# Substitutions in a minibinder against a Clostridium multidrug resistance operon repressor

The target was a multidrug resistance operon repressor from Clostridium, possibly a single domain of the full protein. Its binding site was helical, with aromatic and aliphatic side chains set among polar and charged ones.

Target sequence: MEELYFLNYCGAIYRKSQLYIKAALSDRNMSFSDAMVLIYVSANPGTIQDDIGSNLSIDKSVVARSIKSLEALGLLTRTEDLSNQRVKKVYTTEAAKEFKTYWNKIISQWNKTILADLTPEERSMVIYANYKIKVSAIAADIQNEIKQIK

Starting minibinder, 93 residues: QELKISFKGNLFELEVGDKKLTVDMKMFGLVLDTVFELMKLSEEESNKKIRKRAEKLIEEAEKEGLPISFESIDDLVEIIEGLMDMFQYEFFQ

Co-folded model of the target and the binder:
Amino acid sequence: MEELYFLNYCGAIYRKSQLYIKAALSDRNMSFSDAMVLIYVSANPGTIQDDIGSNLSIDKSVVARSIKSLEALGLLTRTEDLSNQRVKKVYTTEAAKEFKTYWNKIISQWNKTILADLTPEERSMVIYANYKIKVSAIAADIQNEIKQIK
Amino acid sequence: QELKISFKGNLFELEVGDKKLTVDMKMFGLVLDTVFELMKLSEEESNKKIRKRAEKLIEEAEKEGLPISFESIDDLVEIIEGLMDMFQYEFFQ
């Protein structure tokens, strides 16, 4: 097929990217949600668990499981804030700094690999076009789109 | 950590707080190259090198006549840091 199949291309890139991330995390006994939670807390030290789930659009039970796993790996801690509403604040440990560097490296390497045949201008055009498409997809009302078919 | 990107014609406007960067598509691609190079470094090394890398971007823009507009080099550094932070979430939904 020589025709442009935009959604098929997006799906192939997404599936391959997920395999890459899974492979990169496997040696560290981490799931994808563990990485998401850890990176978020690194950028937002002292956040509470509900804020993590809301901001990452991750189910509360998945976040709770990831926090427990990351504590067991020595990458997160929780402390009580007795001056506030007895909620536990979540922080990264010193060991998490090495993981943040690793995470940045795997993102940078993957982008370098999949964009290797593009000029700087082409890379910008791809990012710009994909951003506009994302905005349209998020704004779309699926129920209304289906109604239009009838 | 709210990096905002807007597109006006063939120009990208990037903002972090009140700090702004305006570039064309080619210059934005070169900024992205710098971001990915810095992301390969530890936070400590990146912090030490980011200003010099930003200066090289300005020199390259001048040499090639590429549109780049910003208030100060500190603003450019903060925009680059904002892009690095944004890409940390690239695989997130």
């Amino acid at each position: 097929m020589e025709e442009l199949y935009f959604l098929n291309y997006c799906g192939a890139i997404y599936r391959k990217s997920q395999l890459y991330i899974k492979a990169a995390l496997s040696d560290r006994n981490m799931s994808f949600s563990d990485a998401m939670v850890l990176i978020y807390v690194s950028a937002n030290p002292g956040t509470i668990q509900d804020d993590i789930g809301s901001n990452l659009s991750i189910d509360k039970s998945v976040v709770a499981r990831s926090i427990k796993s990351l504590e067991a790996l020595g990458l997160l801690t929780r402390t009580e804030d007795l001056s506030n509403q007895r909620v536990k604040k979540v922080y990264t440990t010193e060991a998490a700094k090495e993981f943040k560097t690793y995470w940045n490296k795997i993102i940078s390497q993957w982008n370098k690999t999949i964009l290797a045949d593009l000029t700087p201008e082409e890379r910008s055009m791809v990012i710009y076009a994909n951003y506009k498409i994302k905005v349209s997809a998020i704004a779309a009302d699926i129920q209304n789109e289906i109604k239009q078919i009838k | 950590q709210e990096l905002k990107i807007s597109f006006k014609g063939n120009l990208f406007e990037l903002e972090v707080g009140d700090k702004k960067l305006t570039v064309d598509m080619k210059m934005f691609g070169l900024v992205l190259d710098t971001v990915f190079e810095l992301m390969k470094l530890s936070e400590e090394e990146s912090n030490k090198k980011i200003r010099k890398r930003a200066e090289k971007l300005i020199e390259e823009a001048e040499k090639e006549g590429l549109p780049i507009s910003f208030e100060s080099i500190d603003d450019l550094v903060e925009i680059i840091e904002g892009l690095m932070d944004m890409f940390q979430y690239e695989f997130f939904q």

All structures and binding outcomes here were computed from models, not measured.

At the start, the binder's C-terminal loop placed F91 and F92 against a hydrophobic patch that included target I21, F32, M36, I39, L56 and W103. Binder helix 1 ran past target N104, S108, K112, R123 and S124. From the binder's first two strands, F7 and F12 met target Y128.

## Design 1: G9I + F92Y

With G9I + F92Y applied, contact with the target was predicted to weaken greatly relative to the start. Binder G9, in a loop, had made no consistent contact, whereas F92 had rested against target M36, I39, L56 and W103. The variant could not be placed reliably, so there were no new contacts to read. Burying a hydroxyl or losing a flexible glycine could each have been costly.

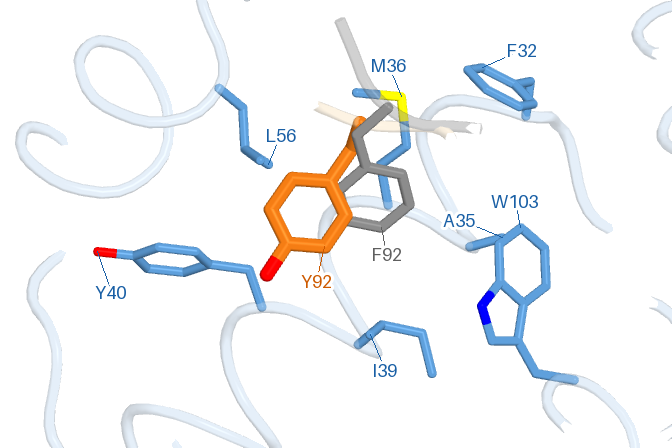
F92Y near target M36, I39, L56 and W103, with the old side chain gray, the new one orange and target residues blue. Throughout, dashed lines are the polar contacts of just the one model drawn; the text counts only contacts that most of the models share.

## Design 2: L32I + Q88E

L32I + Q88E appeared largely inconsequential for predicted binding. In binder helix 1, I32 settled against target I127, which leucine had only grazed. In helix 3, E88 kept the backbone hydrogen bond to target W103, reached target I39 and formed a salt bridge with target K100. Binder F36 lost its backbone hydrogen bond to target S108, perhaps offsetting those gains. Neither substitution was kept.

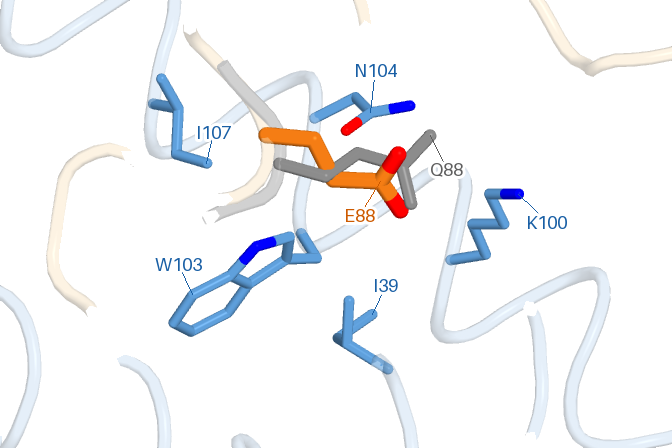
Q88E with target I39, K100 and W103.

## Design 3: D33E + F91Y

Carrying D33E + F91Y, the binder was expected to attach less firmly. Although the charge was conserved, binder E33 lost the salt bridge from helix 1 to target R123. Binder Y91 stayed against target S17, I21, F32 and I107 but gave up W103 and W110, possibly because its hydroxyl suited that nonpolar setting poorly. Either loss could have mattered.

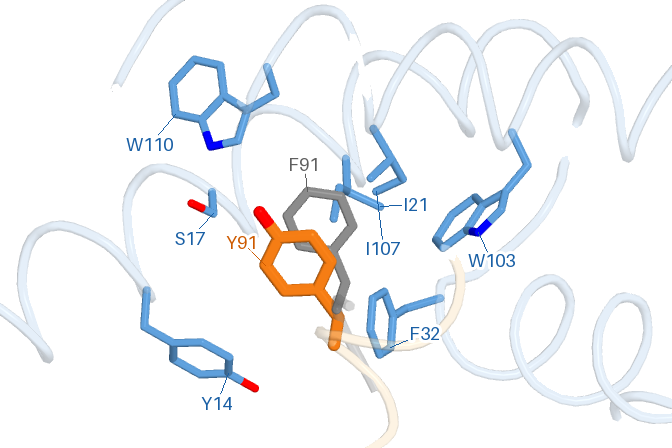
F91Y among target I21, F32, W103, I107 and W110.

## Design 4: F36Y + L41N

Under F36Y + L41N, the modelled interface became weaker. In binder helix 1, Y36 gained a hydrogen bond to target N111 but surrendered both the packing and the backbone hydrogen bond at target S108, which may have been a poor trade. In a binder loop, L41N removed a marginal contact with target T101.

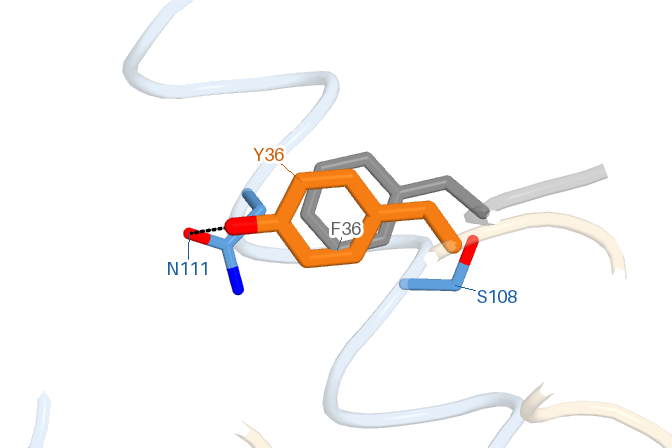
F36Y beside target S108 and N111.

## Design 5: F36Y + Q88D

For F36Y + Q88D, computed binding was lower. This time binder Y36 lay against target S108 and K112, hydrogen-bonding to the S108 backbone and leaving N111. Binder D88 paired with target K100 but, unlike the longer glutamate, lost the backbone bond to target W103. Binder M39 and Y89 also lost their packing, so the new salt bridge apparently did not cover the wider loosening.

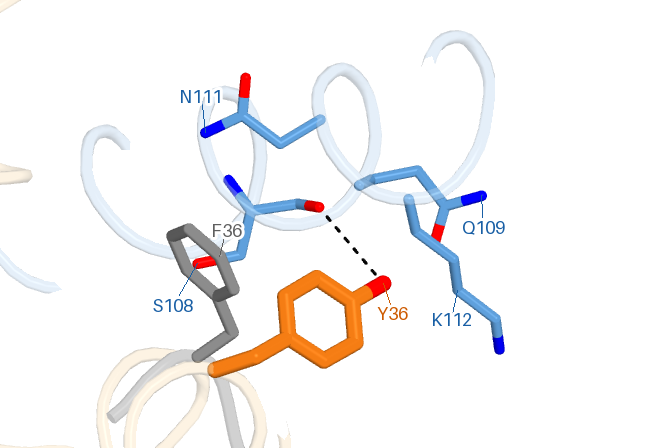
F36Y with target S108, Q109, N111 and K112.

## Design 6: F7V + S42Q + F92L

F7V + S42Q + F92L was predicted to be an affinity-reducing change. On binder strand 1, V7 kept target Y128 but no longer reached Y131. Binder L92 held target M36 and L56 and picked up Y40, at the expense of I39 and W103, while binder F91 left target W110. Loop residue Q42 gained contact with target T101, but removing two aromatic rings probably cost more.

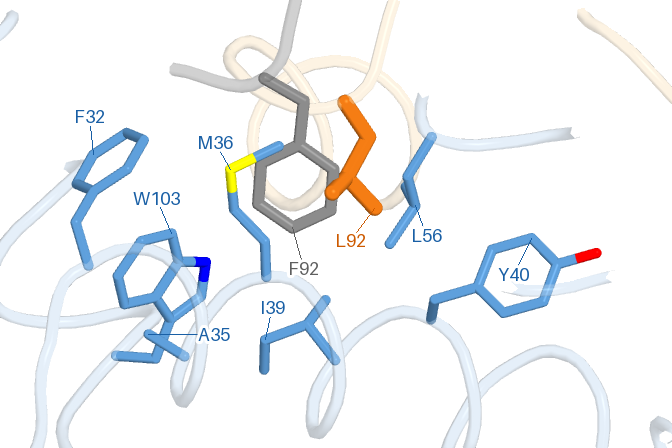
F92L among target M36, I39, Y40, L56 and W103.

## Design 7: K26R + Y89D

Once K26R + Y89D was applied, modelled binding weakened sharply. Binder R26 in helix 1 skimmed target P120 and E121, just as lysine had. In helix 3, D89 largely withdrew from target I39, where tyrosine had packed. A carboxylate is a poor partner for isoleucine, but the contacts hardly explained so large a drop, especially as binder F7 and F92 gained packing.

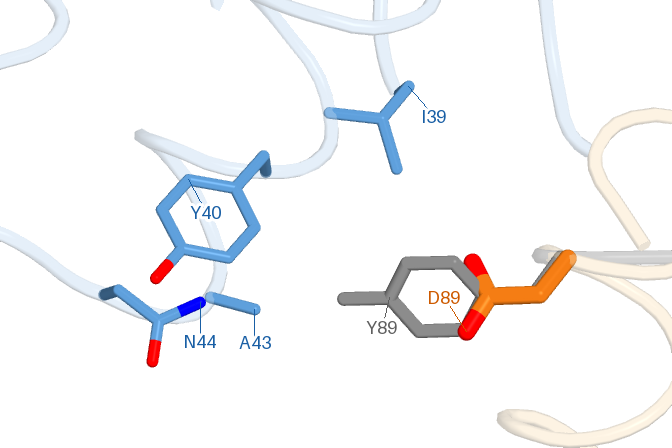
Y89D near target I39, Y40, A43 and N44.

## Design 8: F7W + F87K

F7W + F87K appeared highly detrimental to predicted binding. Binder F7 had lain against target Y128 and Y131, and F87 in helix 3 had brushed target I107. No trustworthy arrangement of the new complex emerged. Tryptophan may have been too bulky, or lysine may have disturbed nonpolar packing around helix 3, but both ideas remained conjecture.

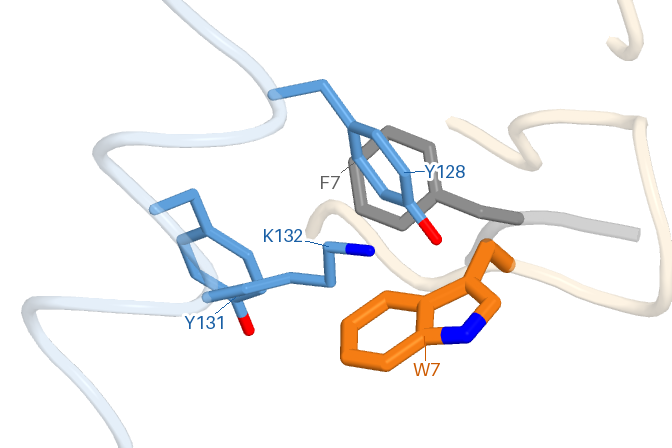
F7W near target Y128, Y131 and K132.

## Design 9: F7D + F36L + E90L

Carrying F7D + F36L + E90L, the binder was predicted to hold less firmly. Binder D7 stayed on target Y128, adding a backbone hydrogen bond, but lost Y131. Binder L36 retained target S108 but not N111. In the C-terminal loop, L90 exchanged a hydrogen bond to target N111 for packing on I21 and I107. Binder F91 left those two residues and W110 for target Y14 and Q18, suggesting that the leucine had displaced it.

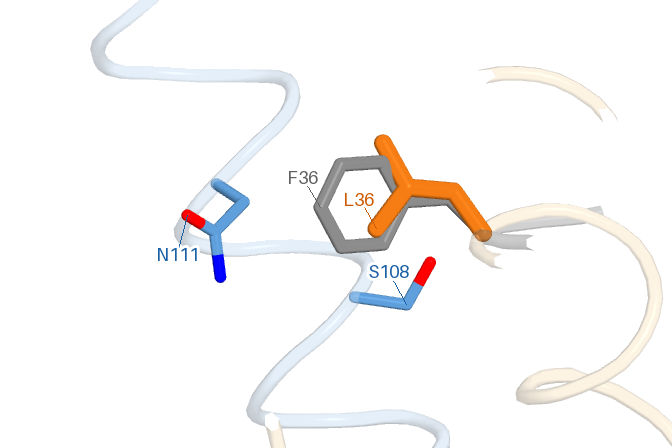
F36L beside target S108 and N111.

## Design 10: M25P + K40E + S42P

Under M25P + K40E + S42P, the computed interface became stronger. Binder K40 in helix 1 had sat near the like charge of target K112. Glutamate made a salt bridge there instead, hydrogen-bonded to target S108 and touched K105. Early in the same helix, P25 kept the contacts with target S124 and M125 and added E121, while loop residue P42 stayed peripheral. Binder F7 and F12 both gained target M125, although G29 lost its backbone bond to target S124.

Turning repulsion into attraction was the most obvious explanation, but the prolines may also have helped by stiffening the backbone, and no design separated the effects. All three substitutions were carried forward as the running best.

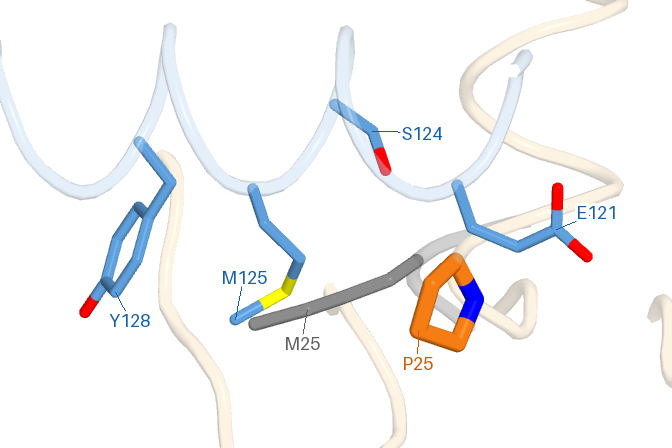
M25P with target E121, S124, M125 and Y128.

## Design 11: S6L + K26R + F28N

For S6L + K26R + F28N, predicted binding was far lower than for the new running best. Binder L6 on strand 1 remained marginal, R26 gained a backbone hydrogen bond to target S124, and N28 in helix 1 touched target I127 as well as S124. The strands shifted their contacts from target S124 and M125 toward Y131. Perhaps the F28 ring had supported the packing between helix and strands, though K26R had now featured in two large losses.

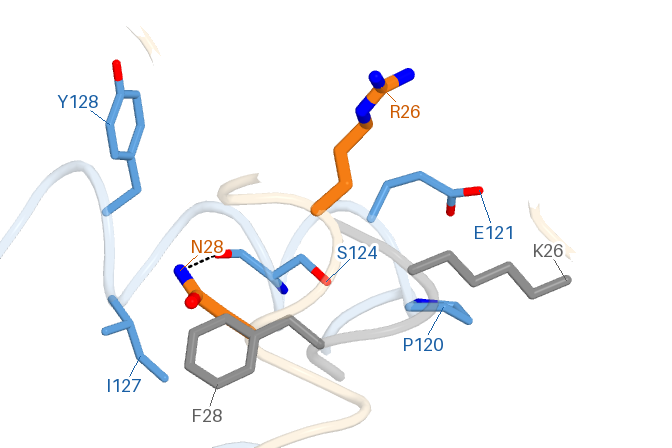
F28N and K26R with target P120, E121, S124 and I127.

## Design 12: I5M + F92V

I5M + F92V reduced the computed affinity. On binder strand 1, M5 kept target Y128 and added packing and a backbone hydrogen bond at Y131. Binder V92, however, retained only target M36, losing I39, L56 and W103. Valine was probably too short to span that patch, and new contacts from binder F87 and Q88 did not make up the difference.

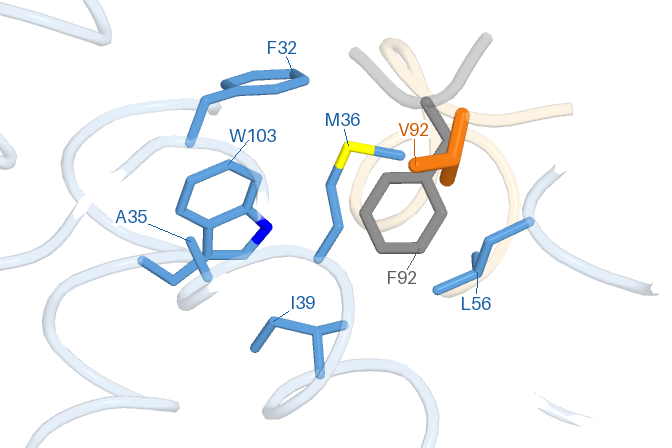
F92V among target M36, I39, L56 and W103.

## Design 13: I5Y + K26P

With I5Y + K26P applied, binding was expected to persist about unchanged. Binder Y5 extended from target Y128 to Y131, and P26 turned a glancing contact with target E121 into a closer one. Meanwhile binder E90 swapped its hydrogen bond to target N111 for packing on I107. The exchanges seemed to balance, and the running best stood.

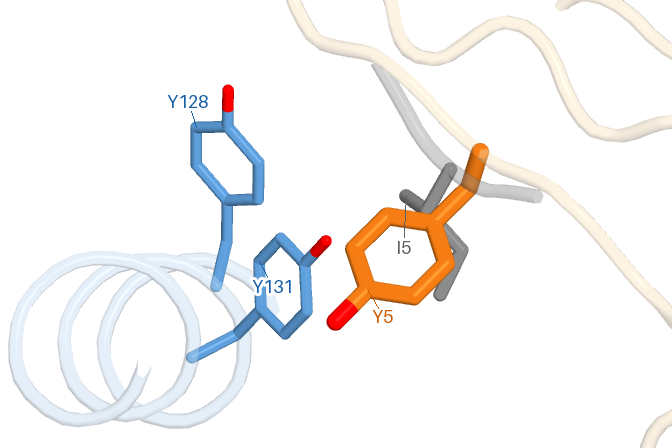
I5Y beside target Y128 and Y131.

## Design 14: S6L + L32I

S6L + L32I appeared to make little difference to modelled binding. Binder L6, like serine, scarcely reached target Y128. Binder I32 kept target S124 and again picked up I127, and the terminal Q93 hydrogen-bonded to target Y14. As in design 2, isoleucine looked tolerated without offering an advantage, and the pair was not retained.

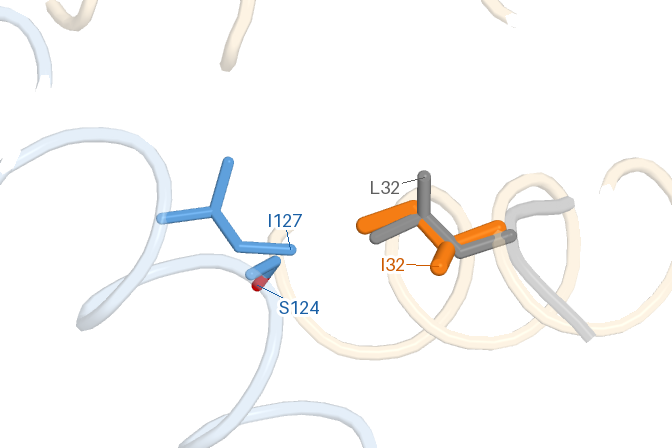
L32I beside target S124 and I127.

## Design 15: K26L + L32F

With K26L + L32F, the binder was predicted to attach less firmly. Binder L26 settled on target P120, which lysine had only skimmed, and the new phenylalanine traded target S124 for I127. The ring may have fitted less well than an aliphatic side chain, but these modest changes did not clearly account for the result.

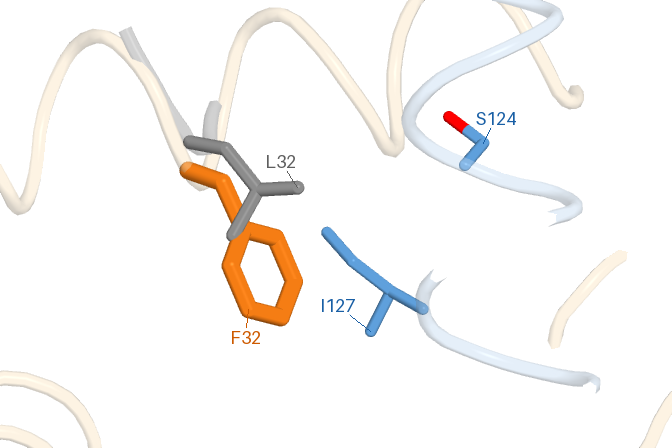
L32F with target S124 and I127.

## Design 16: F28V + F36I

Under F28V + F36I, the predicted interface became much weaker. Binder V28 still met target S124. Binder I36 stayed against target S108 but lost the backbone hydrogen bond there and the contact with N111. Farther away, binder F7 and F12 left target M125, and P25 left target E121. Both new residues are beta-branched, which helices accommodate poorly, so together they may have unsettled helix 1.

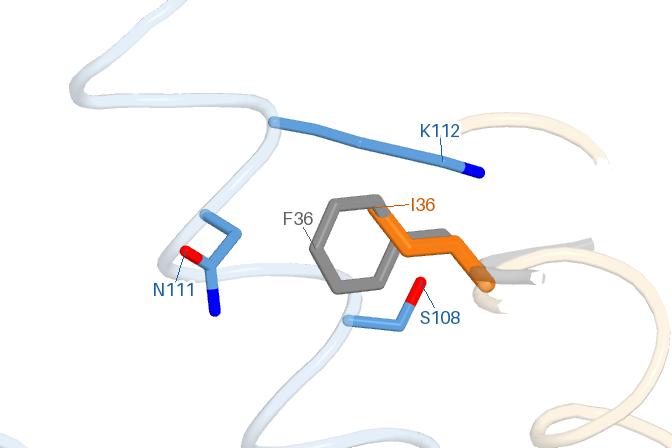
F36I near target S108, N111 and K112.

## Design 17: F12L + D33E + M39I

For F12L + D33E + M39I, computed binding was far lower. On binder strand 2, L12 kept target Y128 but lost S124 and M125. Binder E33 again failed to preserve the salt bridge to target R123. Later in helix 1, isoleucine gained a backbone hydrogen bond to target N104 but lacked methionine's reach to I107. Binder P25, L30 and F36 also shed contacts, suggesting that losses accumulated along the helix.

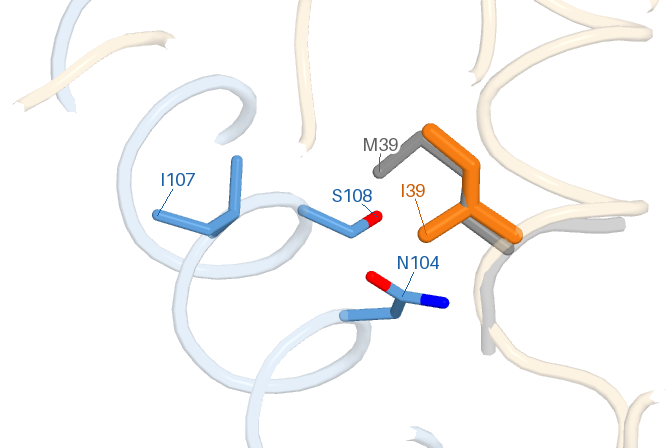
M39I with target N104, I107 and S108.

## Design 18: D33W + F36L

D33W + F36L was predicted to be an affinity-enhancing change. Binder W33 gave up the salt bridge and instead lay against target K112, L115 and R123. A broad indole suits such a surface, since lysine and arginine offer long aliphatic stems. Binder L36 preserved the backbone hydrogen bond to target S108 and the packing on S108 and N111, and added K112.

The smaller leucine may have made room for tryptophan one helical turn away. F36L had also appeared in the weaker design 9, so its value on its own was unresolved. Both substitutions were kept.

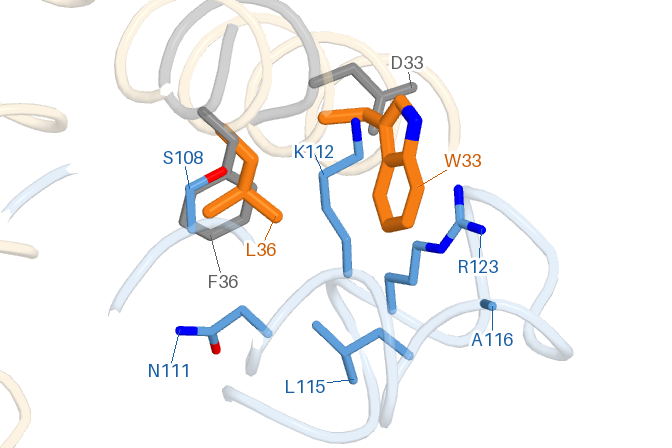
F36L and D33W with target S108, N111, K112, L115 and R123.

## The final design: M25P + D33W + F36L + K40E + S42P

Design 18 was the best overall, with predicted binding far better than that of the start.

Final sequence: QELKISFKGNLFELEVGDKKLTVDPKMFGLVLWTVLELMELPEEESNKKIRKRAEKLIEEAEKEGLPISFESIDDLVEIIEGLMDMFQYEFFQ

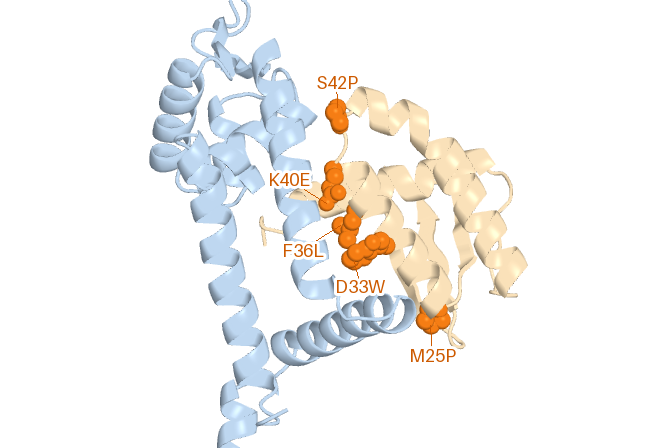
The whole final complex, with the target pale blue, the binder pale orange and side chains that differ from the start as orange spheres.

## What this target wants from a binder

The predictions favored phenylalanine at binder positions 91 and 92, the first against target I21, F32 and I107 and the second spanning target M36, I39, L56 and W103. They also favored keeping binder F7 and F12 over target M125 and Y128, F28 at target S124, M39 at target N104 and I107, and Y89 at target I39.

Along helix 1, the preferred combination was a large aromatic at position 33 against target K112, L115 and R123, leucine at 36 beside target S108 and N111, and an acid at 40 facing target K112, accompanied by prolines at 25 and loop position 42. Position 32 accepted leucine or isoleucine.

The predictions disfavored designs with tyrosine at binder positions 36, 91 or 92, smaller residues at 7, 12, 28 or 92, glutamate at 33, isoleucine at 36 or 39, or a charge at 87 or 89. Because substitutions always came in groups, each of these preferences remained an inference. Extra contacts from positions 5, 26 and 88 brought no evident gain, and the favored designs kept the aromatic anchors while matching the charge and shape around target K112.